Engineer: The site mixes exposed hydrophobic side chains with acidic and basic ones, so a binder has to cover greasy surface without stranding charges. The target is the molybdopterin-dependent catalytic subunit of the DMSO/TMAO reductase YedYZ from Burkholderiales, possibly just one domain of it.

The target sequence is MKAATVLAEPTLSLSGHVPHPRQIDMAEIFQLKRRELGPTQVNCFTGRPVFSAQSYVGVRLIDLLDRSGFSSQPRSELKRCVVIAQGADDYQAIFSWNELYNADAGDGVLVVYERDGELLREPVGPLSLLATADRQLGPRHLRGLREIRVRLL

The starting 94-residue minibinder is GKKVDLEKISPGSREFIKEALKELKEDIKEKAKENANPEEVRMMRELYRIAKKFYEKGELSDEEIRLLKKYSRELPNPGHRALIYILLWYILRA

Predicted complex (target, then binder):
């Protein structure tokens, strides 16, 4: 699908230390490589249950970042980059370039749009974020994801 | 069934659906020539009918919504799935 000057809403903001800052609309997100996650338990850091789901569908955070050209930048800069995902109520999840691109855990950082066969709705949706390799998913579980910023430290 | 006021669909989404319908029509022609997956072609033709109805009238029956959900899991082409999800996003929020 071609990019239009008028975006299909809603959109996700990609900004900061990236070659091509932009808004990514849901149509583009839905076309990225589909990633599926089976039964998932979301707990607080202490292990206390919050909720569970039977399935999720989404895309990798790194596939979204690469839509801005993030990983094409010099490695000397990338090593100093943090990726800040921001959701509802100013909640943030933070990742390093290294965690995302040079560790097995990075493949499991998902931006999801579907849970249990249904598209996510506000305020949880249209996008949420899960770091599925975390020991407890709660601390980096984001609802209402609308912004990803990259900072060079 | 559900109905969406066509004026409340964003211009970007309307443009996307319009272009996706054109692409889907071509995809059907190409896939049908191959005759390798008749069930996929049948799903693509149904998707075209459903998406065109939504584009023109903003309404879908409960059965059509069920079919969209099914096709979102079964059709392999990402463009076809994106079309489905955009339709569902509007119709299920109506």
């Amino acid at each position: 699908m071609k990019a239009a000057t008028v975006l299909a809403e809603p959109t996700l903001s990609l900004s900061g230390h990236v070659p091509h800052p932009r808004q990514i609309d849901m149509a583009e997100i839905f076309q990225l490589k589909r990633r599926e996650l089976g039964p998932t338990q979301v707990n607080c850091f202490t292990g206390r249950p919050v909720f569970s789901a039977q399935s999720y569908v989404g895309v990798r955070l790194i596939d979204l970042l690469d839509r801005s050209g993030f990983s094409s930048q010099p490695r000397s800069e990338l090593k100093r980059c943090v990726v800040i995902a921001q959701g509802a109520d100013d909640y943030q999840a933070i990742f390093s370039w290294n965690e995302l691109y040079n560790a097995d855990a990075g493949d499991g950082v998902l931006v999801v749009y579907e849970r249990d066969g249904e598209l996510l709705r506000e305020p949880v949706g249209p996008l949420s974020l899960l770091a599925t390799a975390d020991r407890q998913l709660g601390p980096r579980h984001l609802r209402g994801l609308r912004e990803i910023r990259v900072r060079l430290l | 069934g559900k109905k969406v006021d066509l004026e409340k669909i964003s211009p970007g989404s309307r443009e996307f659906i319009k272009e996706a319908l054109k692409e889907l029509k071509e995809d059907i022609k190409e896939k049908a020539k191959e005759n390798a997956n008749p069930e996929e072609v049948r799903m693509m033709r149904e998707l075209y009918r459903i998406a065109k109805k939504f584009y023109e009238k903003g309404e879908l029956s409960d059965e059509e919504i069920r079919l969209l959900k099914k096709y979102s899991r079964e059709l392999p082409n990402p463009g076809h799935r994106a079309l489905i999800y955009i339709l569902l996003w509007y119709i299920l929020r109506a």

Analyst: Every structure here, and every verdict on whether binding rises, falls or holds, is computed rather than measured.

Engineer: Take I to T at position 86, in the binder's fourth helix, where isoleucine rests against the target's A27 and F30. Does this mutant gain or lose affinity?

Analyst: It is predicted to gain, and becomes the best design so far. T86 only grazes those residues, but the pose shifts: binder F16 now meets target Q31, R81 meets R34, and W89 meets M26. The smaller side chain may let its neighbors settle more closely.

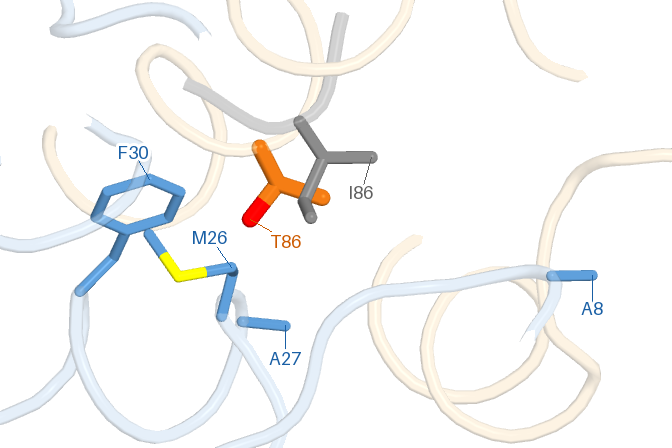
I to T at binder position 86 near target M26, A27 and F30, with the old side chain gray, the new one orange and target residues blue. Throughout, dashed lines are the polar contacts of just the one model drawn; the text counts only contacts that most of the models share.

Engineer: Does S to A at position 10 strengthen binding? This binder loop serine hydrogen-bonds to target E9.

Analyst: No, predicted binding stays roughly where it was, so serine stays. Alanine just brushes target A8 and D25, and binder Y90 also loses its hydrogen bond to E9. Binder S13 gains a backbone hydrogen bond to D25, which may compensate.

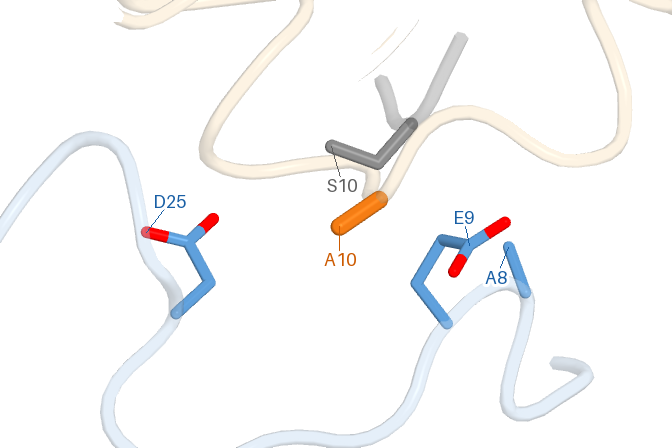
S to A at binder position 10, with target A8, E9 and D25.

Engineer: Binder A82, in the fourth helix, sits against target F30 and Q31. Does A to D at position 82 weaken binding?

Analyst: Yes, the predicted loss is large. Aspartate keeps the contact with Q31 but loses F30. A carboxylate is costly to strip of water, and probably suits this spot beside an aromatic ring poorly.

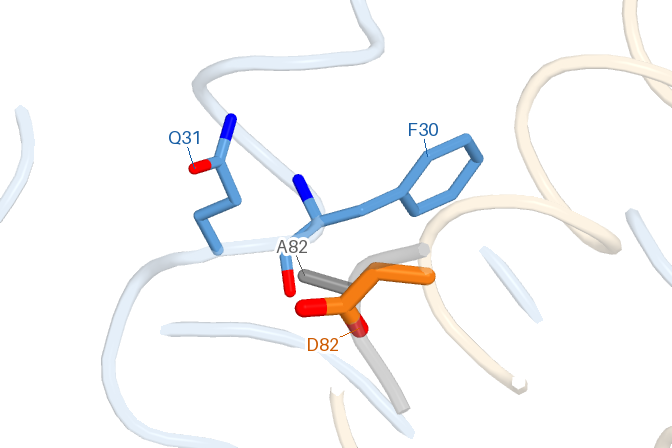
A to D at binder position 82, with target F30 and Q31.

Engineer: If A to L at position 82, facing the same residues, were the only difference from the best design so far, would binding remain the same?

Analyst: No, it is predicted to fall sharply, and the mutant has no reliable placement on the target. Since both a charged and a hydrophobic replacement fare badly, I infer that there is little room here. Alanine stays.

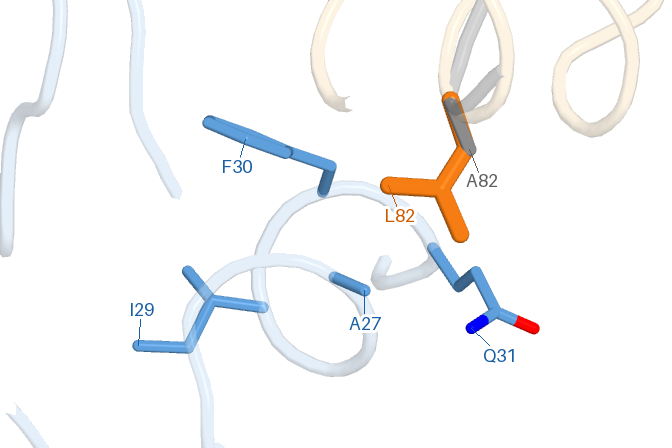
A to L at binder position 82, laid onto the earlier design's pose, with target A27, I29, F30 and Q31.

Engineer: Consider T to V at position 86 with L to E at position 92, both in the fourth helix. T86 lightly touches target A27 and F30, and L92 grazes target R121. Would this mutant beat the best design so far?

Analyst: Probably not; it is predicted to fall short, and neither substitution is kept. V86 packs against A27 and F30, while E92 makes a salt bridge and a backbone hydrogen bond to R121 but sits near the target's negative E118. The pose shifts and binder W89 loses F30. Repulsion or lost packing could outweigh the new contacts, but the two substitutions cannot be separated.

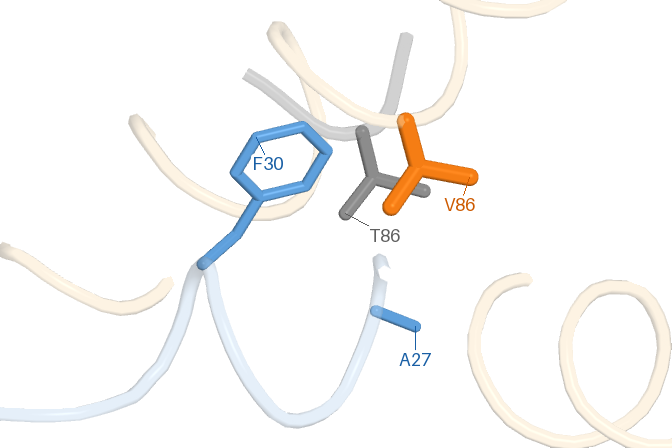
T to V at binder position 86, with target A27 and F30.

Engineer: What about N to G at position 35 with S to L at position 72? Binder N35 lies in a loop with no lasting target contact, and S72, in the third helix, skims target R34. Is affinity gained or lost?

Analyst: The predicted gain is large, and this becomes the best design so far. G35 still makes no lasting contact, L72 only grazes target E114, and binder R81 stops packing against R34. These contacts don't explain the gain. Glycine can ease a tight turn and leucine favors helices, so the binder's own shape may benefit, but neither can be credited alone.

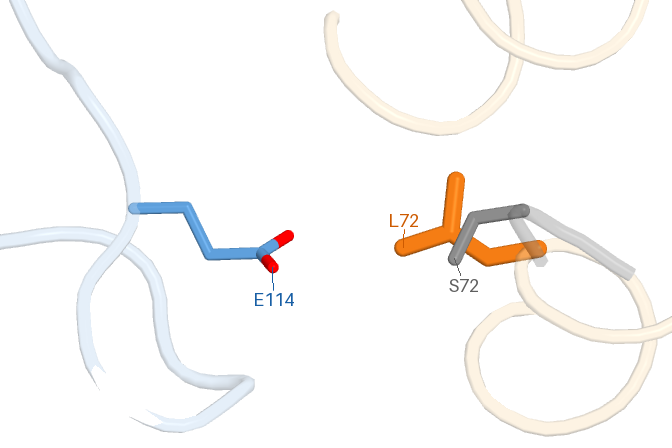
S to L at binder position 72, with target E114.

Engineer: Binder F16, in the first helix, lies against target A27 and Q31. Does F to L at position 16 strengthen the hold?

Analyst: No, predicted binding gets much weaker, and no dependable pose emerges. Leucine is hydrophobic too, but it may lack the broad, flat face needed to cover this part of the target's helix.

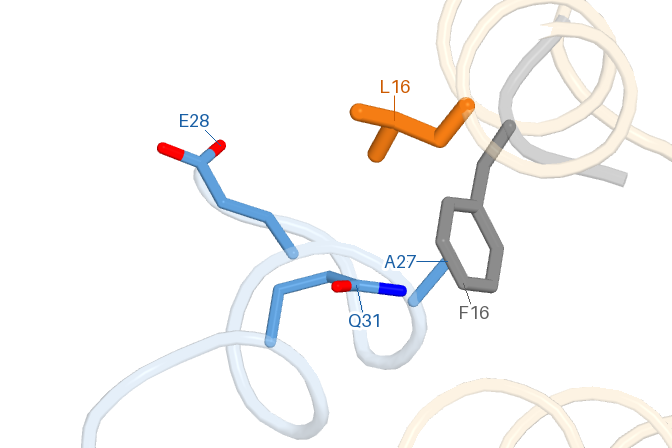
F to L at binder position 16, with target A27, E28 and Q31.

Engineer: Binder R81, in the fourth helix, sits close to another positive charge, target R34. Does R to W at position 81 weaken binding?

Analyst: No, predicted binding looks unaffected, and arginine stays. Tryptophan removes the like-charge pairing and packs against R34, but binder Y85 loses its hydrogen bond to that residue. The effects may cancel.

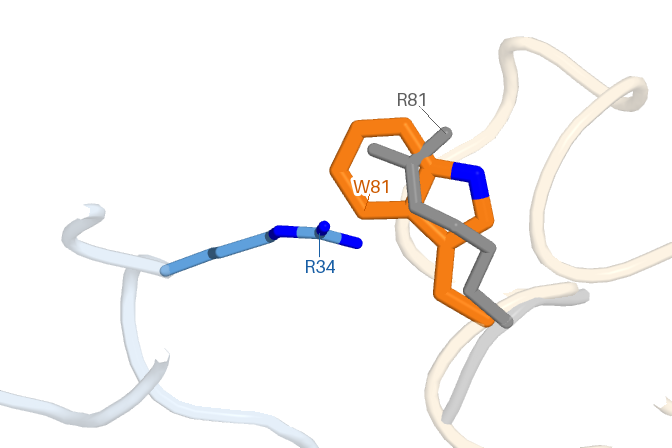
R to W at binder position 81, with target R34.

Engineer: Now pair R to Q at position 81, beside target R34, with Y to W at position 85. Also in the fourth helix, Y85 contacts target F30, Y113, E114 and L119, and hydrogen-bonds to R34 and E114. Would binding remain the same?

Analyst: No, it is predicted to drop steeply. Q81 hardly reaches R34. W85 keeps F30, E114 and L119, but loses Y113 and the hydrogen bonds. I suspect the missing tyrosine hydroxyl, since position 81 tolerates tryptophan, though this mutant doesn't isolate the cause.

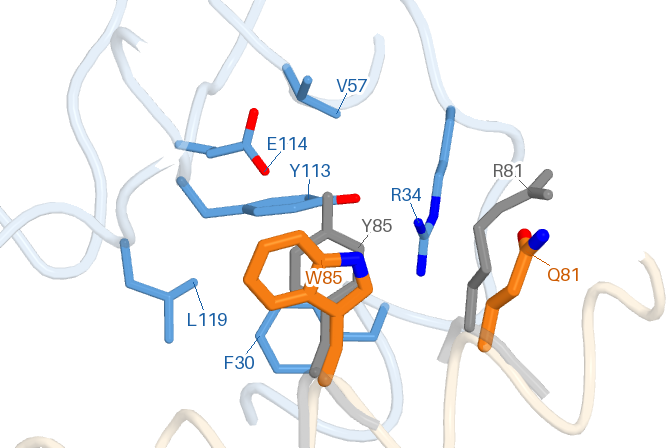
Y to W at binder position 85 and R to Q at position 81, with target F30, R34, Y113, E114 and L119.

Engineer: Suppose we make F to M at position 16, replacing the ring that covers target A27 and Q31. Would that beat the best design so far?

Analyst: Probably not; it is predicted to fall far short. The pose shifts and methionine lands on target A8 instead. Binder A82 loses F30 and Q31, and binder S10 loses a hydrogen bond to D25, despite new polar contacts elsewhere. Together with the leucine result, this suggests the ring helps seat the whole binder.

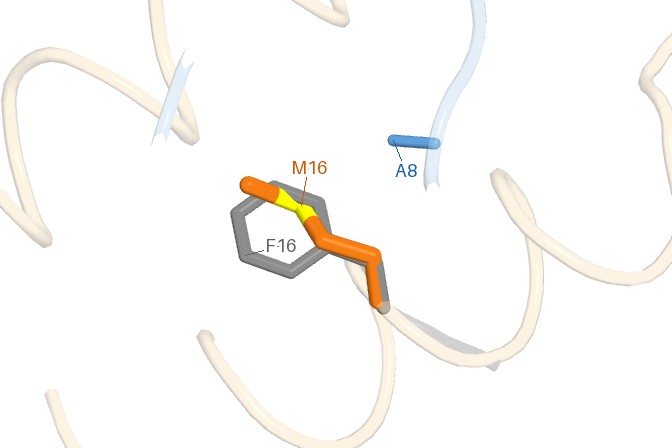
F to M at binder position 16, with the old binder laid onto the new pose and target A8 drawn.

Engineer: Take Y to Q at position 85 alone, where tyrosine packs around target F30 and L119 and hydrogen-bonds to R34 and E114. Does it gain or lose affinity?

Analyst: It is predicted to lose a great deal. Glutamine still touches F30 and Y113, but gives up L119 and the polar links to R34 and E114. Tyrosine seems to fit because its ring covers hydrophobic surface while holding a hydroxyl out to charged partners. Neither replacement does both.

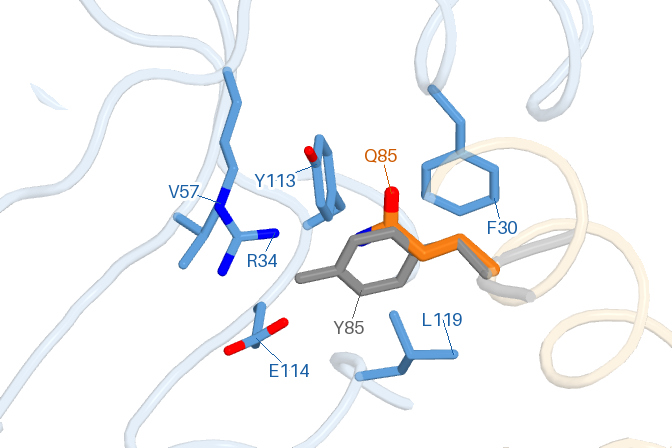
Y to Q at binder position 85, with target F30, R34, Y113, E114 and L119.

Engineer: One helical turn along, binder W89 nestles against target M26, F30 and P126. Does W to Y at position 89 strengthen binding?

Analyst: Yes, it is predicted to, and this mutant becomes the best design so far. Y89 touches the same residues, so the contacts alone give no explanation. A smaller aromatic ring may simply fit this hydrophobic patch more comfortably.

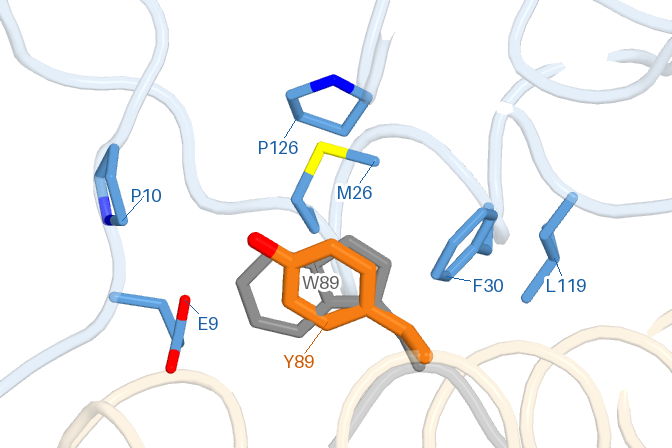
W to Y at binder position 89, with target residues including M26, F30 and P126.

Engineer: Binder S13, in the first helix, hydrogen-bonds to target D25. Does S to I at position 13 weaken binding?

Analyst: Yes, greatly, according to the prediction, and where the mutant sits is uncertain. Isoleucine has no hydroxyl to offer the carboxylate, and its branched bulk probably crowds a spot that suits serine.

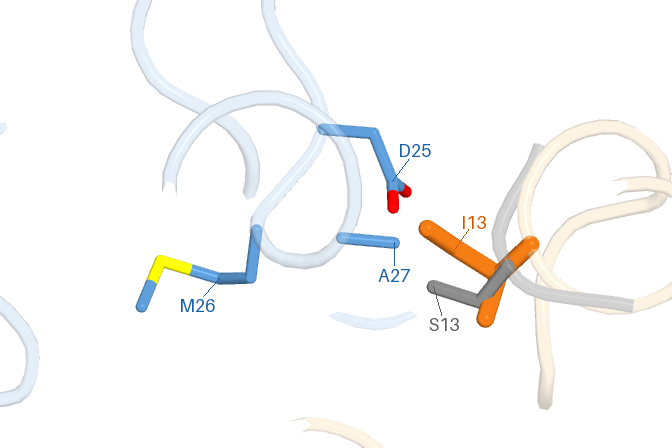
S to I at binder position 13, laid onto the earlier design's pose, with target D25, M26 and A27.

Engineer: In the binder's fourth helix, L88 brushes target L119, while R93 lightly touches target L120, R121 and P126. With L to P at position 88 and R to K at position 93, would binding remain the same?

Analyst: No, a large decrease is predicted, with no trustworthy pose. Proline lacks the backbone hydrogen a helix needs, so it may distort the segment carrying binder Y85 and Y89. That is the likelier cause, although the lysine's effect is not separated.

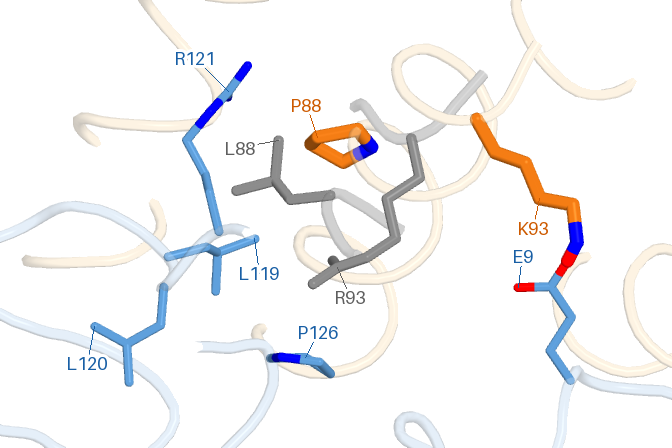
L to P at binder position 88 and R to K at position 93, with target L119, L120, R121 and P126.

Engineer: Binder K69, in the third helix, only just reaches target E118. Would K to R at position 69 beat the best design so far?

Analyst: Probably not; they are predicted to be even, so lysine stays. Arginine forms a salt bridge with E118, but such a pair may gain little over leaving both charges in water.

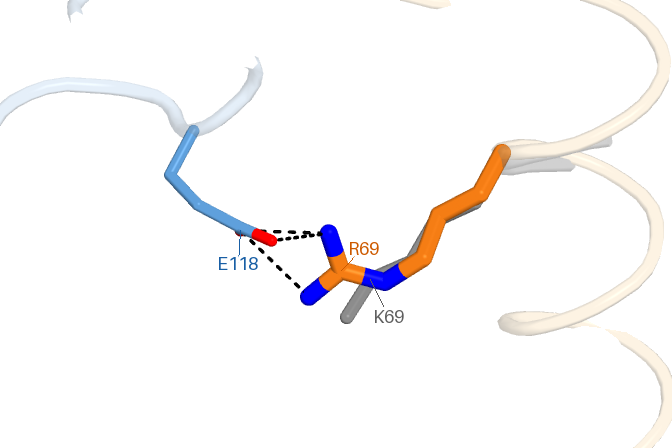
K to R at binder position 69, with target E118.

Engineer: Consider K to E at position 8 with L to M at position 72. In a binder loop, K8 skims target V6, L7 and E9, while L72 grazes target E114. Is affinity gained or lost?

Analyst: A large loss is predicted. E8 has no lasting target contact, M72 packs against target F30, and the pose shifts. Binder S10 and S13 lose their hydrogen bonds to D25, and F16 loses Q31 while picking up target A8. Repulsion from target E9 or methionine's new packing could displace the binder; either substitution may be responsible.

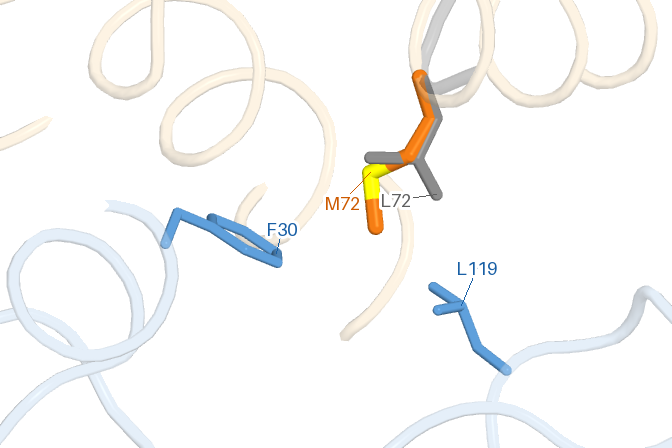
L to M at binder position 72, with the old binder laid onto the new pose and target F30 and L119 drawn.

Engineer: Which design comes out best overall?

Analyst: The one carrying N to G at position 35, S to L at position 72, I to T at position 86 and W to Y at position 89. It is predicted to bind far better than the start, with a confidently modelled interface.

Its sequence is GKKVDLEKISPGSREFIKEALKELKEDIKEKAKEGANPEEVRMMRELYRIAKKFYEKGELSDEEIRLLKKYLRELPNPGHRALIYTLLYYILRA

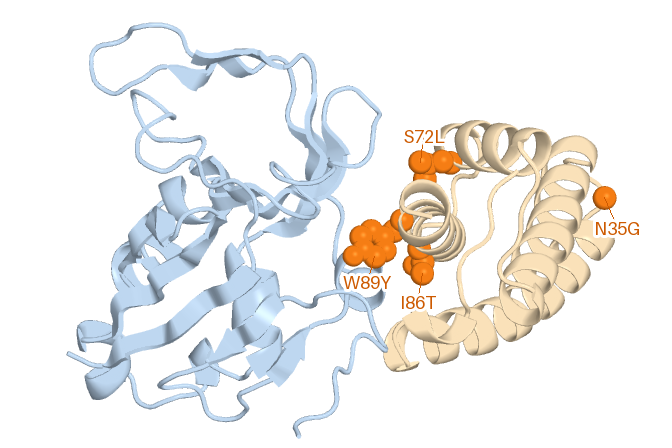
The whole final complex, with the target pale blue, the binder pale orange and side chains that differ from the start as orange spheres.

Engineer: So what does this target want from a binder?

Analyst: The predictions favor an intact helix wrapped closely against target F30. It carries a small alanine at binder position 82, a tyrosine at 85 that both packs and hydrogen-bonds to target R34 and E114, and tyrosine over tryptophan at 89, against M26 and P126. Threonine is preferred to isoleucine at 86.

Elsewhere they favor phenylalanine at binder position 16, across target A27 and Q31, and serine at 13 for target D25. Glycine at 35 and leucine at 72 are supported only as a pair. Binder R73 forms a salt bridge with target E114, though no mutant probes it, and positions 10, 69 and 81 tolerate some change.

They argue against bulk or negative charge at 82, bulk at 13, replacing the rings at 16 and 85, and probably proline within the fourth helix. An added salt bridge is no guarantee of better predicted binding.